Designing a minibinder against a MarR family regulator

How can a small protein cover a surface that is part oily and part charged? The target, a MarR family transcriptional regulator from Alphaproteobacteria, presents a helical stretch where nonpolar side chains alternate with charged ones, along with a strand and nearby loops. A binder has to bury the nonpolar groups while leaving the polar ones either a partner or access to water.

Target sequence: MTKVDVHVAEPFSASRRRILDALAQSDAGETVDEFHIVFPDWTTLASVMTPSRLTLLRHLHAHPGSSVADLARGLKRDDTRVQEDVEALTAAGLIDRDDFGLSAAYSEIRASIAL

Starting binder, 94 residues: SRPLSAAELVRLLEEAAADPEEGVERLRERAREAGKSSALGIRAEENPLGEPELRLRVRNDPRAPGAPEVTAALRRLVESLPDEILRRVMIVIQ

In silico complex, binder last:
Amino acid sequence: MTKVDVHVAEPFSASRRRILDALAQSDAGETVDEFHIVFPDWTTLASVMTPSRLTLLRHLHAHPGSSVADLARGLKRDDTRVQEDVEALTAAGLIDRDDFGLSAAYSEIRASIAL
Amino acid sequence: SRPLSAAELVRLLEEAAADPEEGVERLRERAREAGKSSALGIRAEENPLGEPELRLRVRNDPRAPGAPEVTAALRRLVESLPDEILRRVMIVIQ
Repeated sequence: MTKVDVHVAEPFSASRRRILDALAQSDAGETVDEFHIVFPDWTTLASVMTPSRLTLLRHLHAHPGSSVADLARGLKRDDTRVQEDVEALTAAGLIDRDDFGLSAAYSEIRASIAL
Repeated sequence: SRPLSAAELVRLLEEAAADPEEGVERLRERAREAGKSSALGIRAEENPLGEPELRLRVRNDPRAPGAPEVTAALRRLVESLPDEILRRVMIVIQ
């Protein structure tokens, strides 16, 4: 079970510290099992993380190795729109593509928003 | 695409630490050429939402050949990069 933490507009000192901590864990022979995605602002997050794209992610998580055509068929959506969603989610780091197809390996997306 | 060896990766990381402006761009270009066939798994991922952002996904396998040297070079790079440049190169350890 792999989780990803989403951060919005975090101070860069926090990002730098997190990277250095992960490298220290790797040097100690520890498994680094924390995954993080940083968005620069809320507008960027909102444009990437739409309701239909979250539905696509859940579907792909349950059907690893799917093609865009497989996703469009399973979601009953237009291929072109699914392609666009896949491209945006891949760029954000939420979808991977390899020789065996597409996958969404994260089982949970966590966000903490300070008011 | 041509695989990115641990030795070449260390050299690129050291060059980027010494000359962040040029070195980060060379690292980005080389990682893009290597794609998913990198021995240590650096992948260049552009943000299609308009902000220039390069994500370097580094495979977290401390037992891979050359891993200690790569890790040391990455630490030096992350410690030396200005915030502005490190923002353009998002390093993800997996």

Structures and outcomes here are all computed, with a model's prediction rather than an assay settling each comparison. Every mutation is made in the binder and judged against the parent, the best design so far, which at first is the starting binder.

1. What does V78E do to the binder's third helix? V78 lies against the target's I19 and L20, and its backbone hydrogen-bonds to the target's R16. Predicted affinity falls sharply, and the parent is kept. The model cannot place the mutant on the target with confidence, so there are no new contacts to read. A likely reason is that glutamate brings a longer, charged side chain to a nonpolar spot, where it would shed water with little in return.

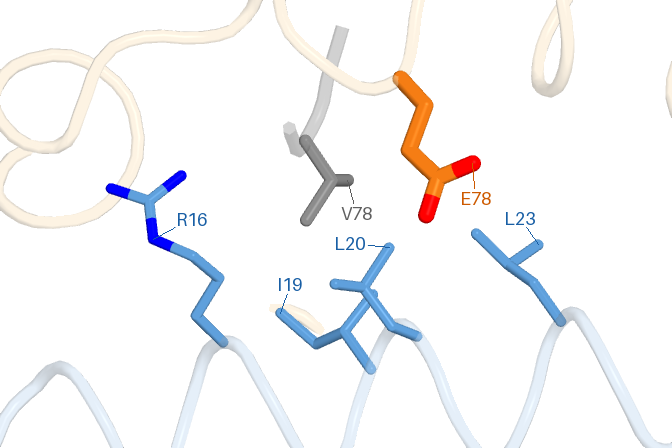
V78E laid onto the parent's pose near the target's R16, I19, L20 and L23, with the old side chain gray, the new one orange and target residues blue. Each close-up shows one of several predicted models, with close polar atoms joined by dashes; the text counts only contacts that most of the models share.

2. How does R43F fare, given that R43, on the binder's first strand, forms a salt bridge with the target's D96? The design scores level with the parent, which stays. F43 finds no lasting partner, and the binder's N60 comes away from the target's V32. The salt bridge seems to add little, perhaps because water competes well for both charges.

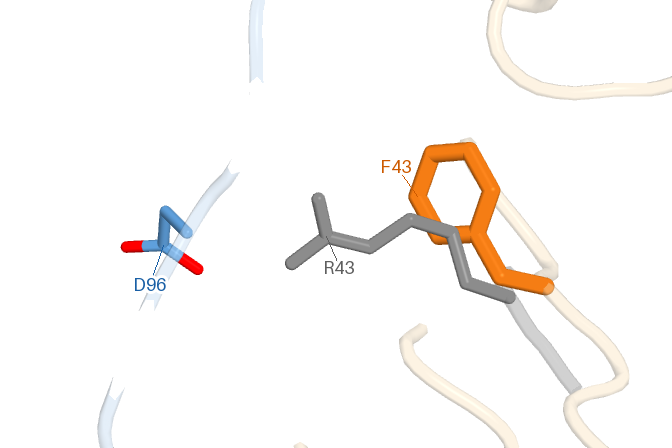
R43F beside the target's D96.

3. What follows from E53L, at a binder loop position with no regular contact with the target? Predicted affinity holds steady, and the mutation is not kept. Leucine makes no regular contact either. A nonpolar side chain presumably gains little unless it reaches a surface it can cover.

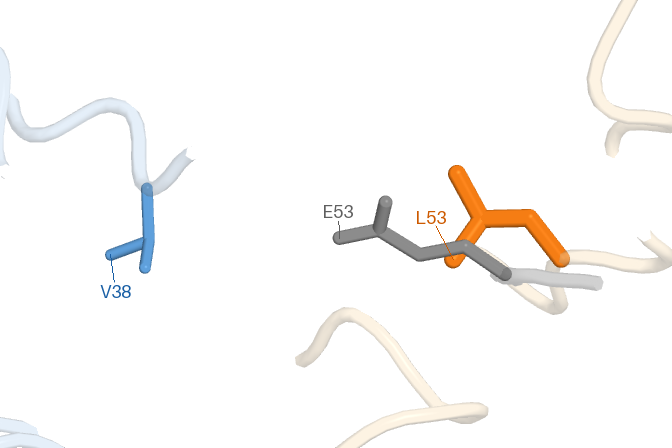
E53L near the target's V38.

4. What happens when M90A shortens a residue on the binder's third strand that only grazes the target's V38? The score is about the same, so methionine stays. A90 is out of steady contact. The binder's N47 takes over from its P48 against the target's A91, its T71 meets the target's D27, and its N60 lets go of the target's S26 and V32. These small shifts appear to balance.

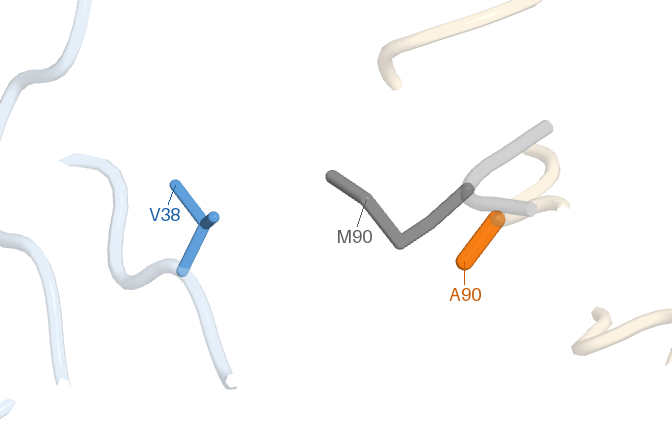
M90A beside the target's V38.

5. In the binder's third helix, E79 rests on the target's L20; what does E79Y do there? The design scores below the parent and is dropped. No reliable pose emerges, so contacts cannot explain the loss. A tyrosine ring might seem a natural partner for leucine, but it may be too bulky here, or the glutamate's charge may be useful near the target's R16.

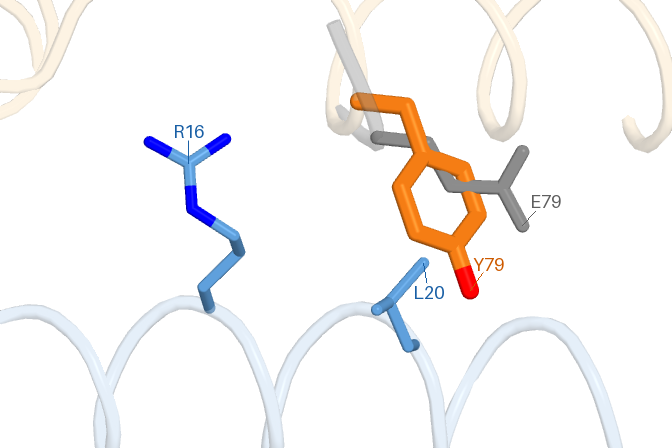
E79Y with the target's R16 and L20.

6. N47, on the binder's first strand, just brushes the target's A91. How does N47Y compare? Predicted affinity is essentially unchanged, and the parent stands. Tyrosine only skims the target's V38 and A91, while the binder's L86 loses touch with the target's F12. The ring probably buries too little surface to matter.

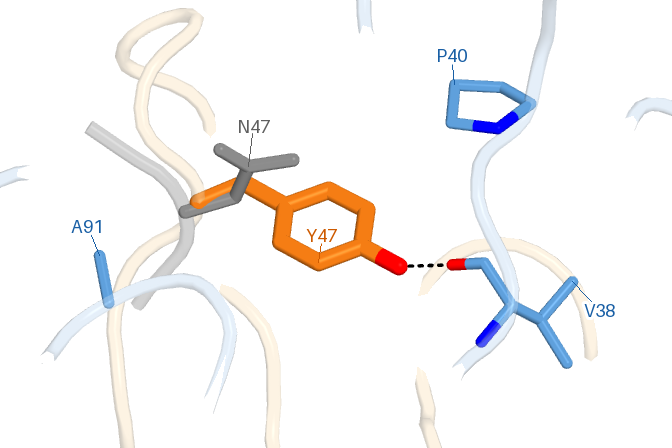
N47Y among the target's V38, P40 and A91.

7. And what of N47W, which replaces the same asparagine, lightly touching the target's A91, with a larger ring system? It too scores alongside the parent and is set aside. W47 does settle against the target's F39 and T44, and the binder's T71 picks up the target's D27. Since neither aromatic residue helps, this position seems to tolerate bulk without rewarding it.

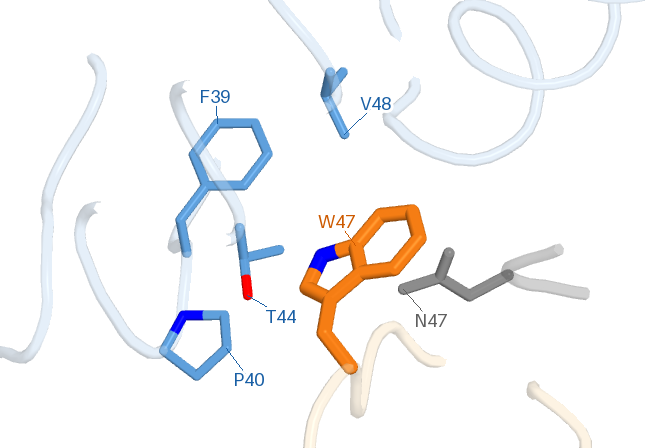
N47W with the target's F39, P40, T44 and V48, the old binder laid onto the new pose.

8. R55, on the binder's second strand, hydrogen-bonds to the backbone of the target's A91 and leans on its A92. What is the effect of R55Y? Predicted affinity hardly moves, and arginine is retained. Y55 bonds to the backbone of the target's V38 instead. The binder's L49 gains the target's F39 and A92, and its E51 gains the target's P40, but its N60 leaves the target's S26 and V32 and its L86 leaves the target's F12. One set of contacts is apparently traded for another of similar worth.

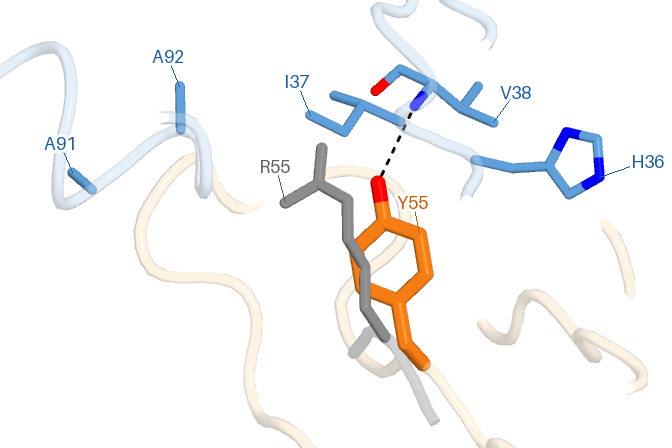
R55Y with the target's H36, I37, V38, A91 and A92.

9. What does P62Q do to a binder loop whose proline makes faint contact with the target's S26 and G29? The design ties with the parent and goes no further. Glutamine keeps no steady hold on the target. Neither the light touch nor proline's rigidity seems important to this parent.

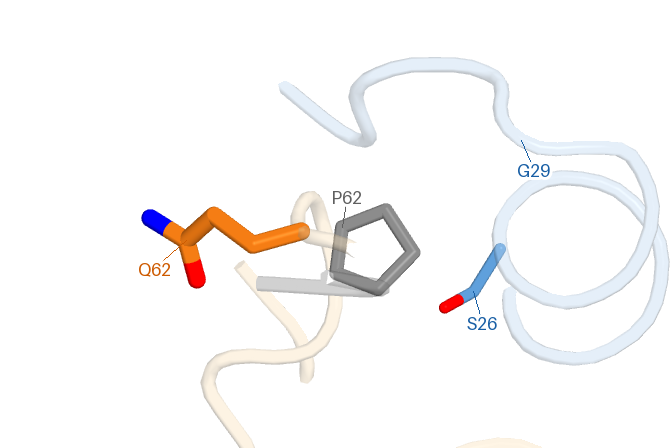
P62Q near the target's S26 and G29.

10. The binder's last residue, Q94, lies against the target's F35. How does Q94M do? There is no real change in predicted affinity, so the parent remains. Although methionine often suits an aromatic neighbor, M94 makes no lasting contact, and the binder's N60 slips off the target's V32. The contact with F35 looks dispensable.

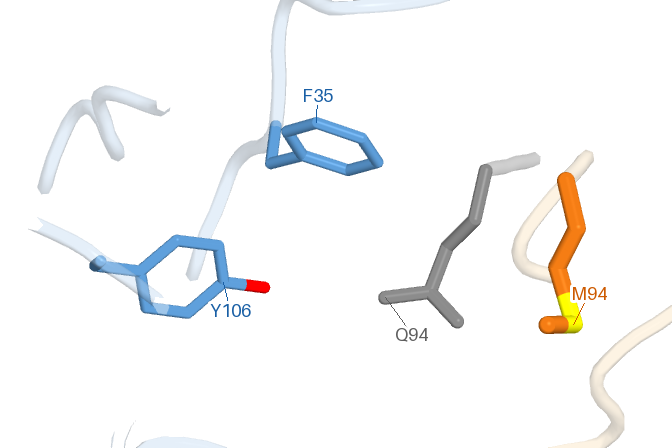
Q94M near the target's F35 and Y106.

11. What if Q94N shortens that same glutamine on the target's F35 while keeping its amide? Again the score matches the parent's, and the mutation is left behind. N94 still lies on F35, while the binder's T71 gains the target's D27 and its L86 loses the target's F12. Keeping or losing F35 gives the same result, which suggests that the chain end carries little of the interface.

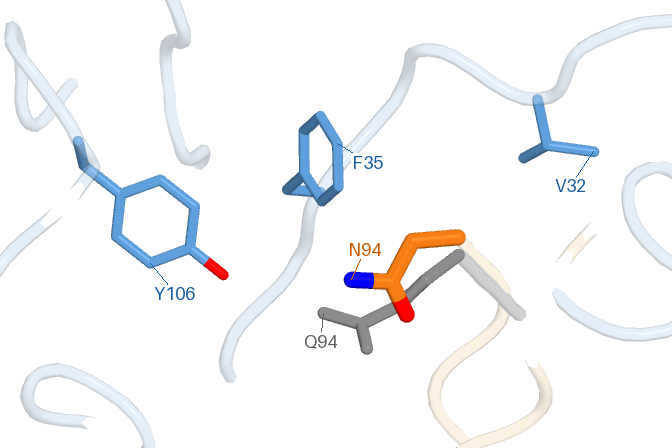
Q94N with the target's V32, F35 and Y106.

12. N60, on the binder's second strand, hydrogen-bonds to the target's S26 and contacts its V32. What comes of N60I? Predicted affinity rises, and this design becomes the parent. Isoleucine cannot make that side-chain hydrogen bond and only grazes the target's L23 and S26. Elsewhere, the binder's L49 now meets the target's A88, and its I93 reaches the target's I19. Branched residues like isoleucine suit strands, so the gain may come from a steadier sheet that seats its neighbors better.

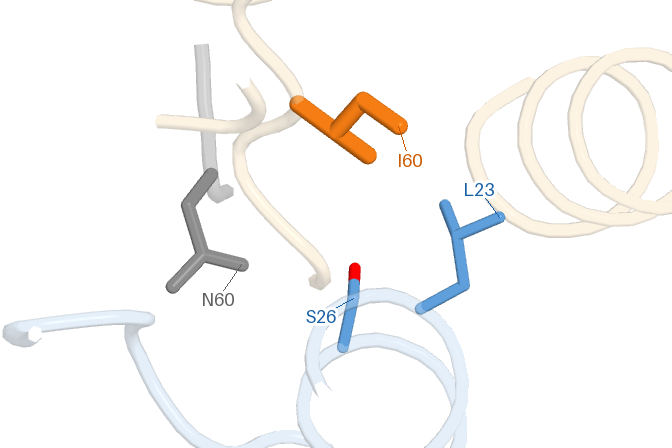
N60I beside the target's L23 and S26, the old binder laid onto the new pose.

13. How does the new parent respond to V78Q, an uncharged replacement for the valine that sits on the target's I19 and L20 and bonds through its backbone to the target's R16? The mutant scores below the parent and is discarded. Q78 keeps all those contacts, but the binder's I91 and I93 both lose the target's I19. Regaining two contacts of the starting binder, its R43 with the target's D96 and its Q94 with the target's F35, does not compensate. Together with V78E, this suggests that a longer, polar side chain disturbs the nonpolar cluster even without a charge.

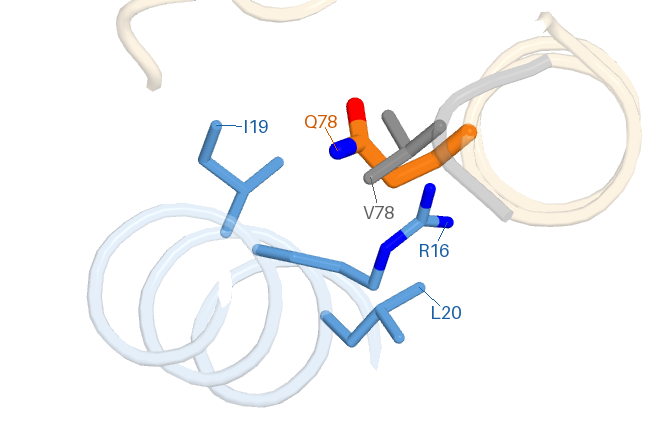
V78Q with the target's R16, I19 and L20.

14. L56, on the binder's second strand, has no steady contact with the target. What does L56F bring? Predicted affinity rises steeply, and the design, now L56F/N60I, becomes the parent. F56 has no steady target contact either. The binder's R75 adds packing against the target's L20 and its V78 against the target's R16, while its R43 regains the salt bridge to the target's D96 and its I91 leaves the target's I19. The effect is probably indirect: the larger ring may fill out the binder's interior and position the third helix better, though the contacts alone do not establish this.

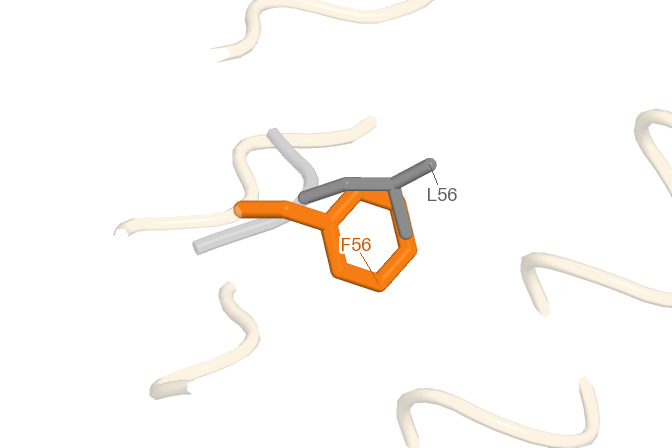
L56F, with no target residue close enough to be drawn.

15. L81, in the loop between the binder's third and fourth helices, meets the target only through a backbone hydrogen bond to R16. What does L81S change? The design scores far below the parent, which is kept. The hydrogen bond survives, but the pose shifts. The binder's L54 now contacts the target's F12 and pairs backbone to backbone with its V38, and the binder's F56 meets the target's I19. Meanwhile the binder's R43, N47 and L49 lose the target's D96, A91 and A88, respectively. The leucine probably braces the two helices from within, a job that small, polar serine cannot do.

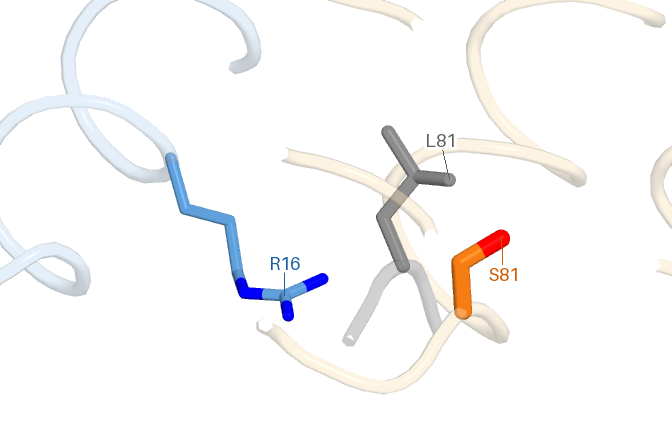
L81S beside the target's R16.

16. What is the result of E51P, in a binder loop where the glutamate only skims the target's P40? Predicted affinity stays where it was, and the parent is unchanged. P51 rests more fully on P40, but this small patch of contact seems to be worth little.

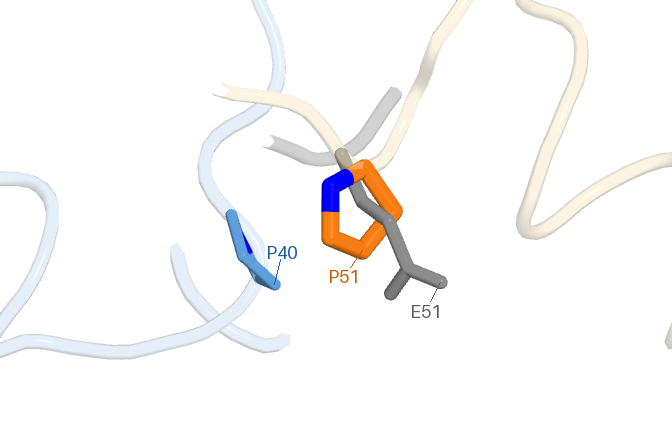
E51P beside the target's P40.

The best design overall is L56F/N60I, which scores far above the starting binder and has a confidently predicted interface.

Final sequence: SRPLSAAELVRLLEEAAADPEEGVERLRERAREAGKSSALGIRAEENPLGEPELRFRVRIDPRAPGAPEVTAALRRLVESLPDEILRRVMIVIQ

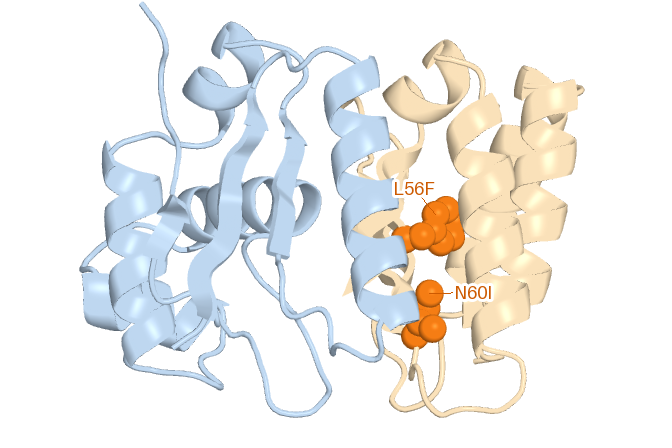
The whole final complex, with the target pale blue, the binder pale orange and the side chains that differ from the start as orange spheres.

What, then, does this target want? The predictions favor nonpolar cover for its helical residues F12, I19, L20 and L23. The binder provides this with V78 on I19 and L20, T71 and L74 on L23, L86 on F12, and I93 across I19, A22, L23 and V32. Polar partners border the patch: the binder's D83 and the backbones of its V78 and L81 engage the target's R16, and its R75 pairs with the target's D27. Of these binder positions, only 78 and 81 are tested by mutation, so the roles of the others rest on the modelled structure.

Within the binder, the predictions favor a compact nonpolar residue at 78, glutamate over tyrosine at 79, and leucine over serine at 81. They also favor phenylalanine at 56 and isoleucine at 60, which hardly touch the target and probably support the binding face. The substitutions tried at 43, 47, 51, 53, 55, 62, 90 and 94 make little predicted difference, even when they add a contact or break a salt bridge. The changes to avoid are long polar or charged side chains at 78, a bulky ring at 79, and loss of the nonpolar side chain at 81, even where the backbone hydrogen bond remains.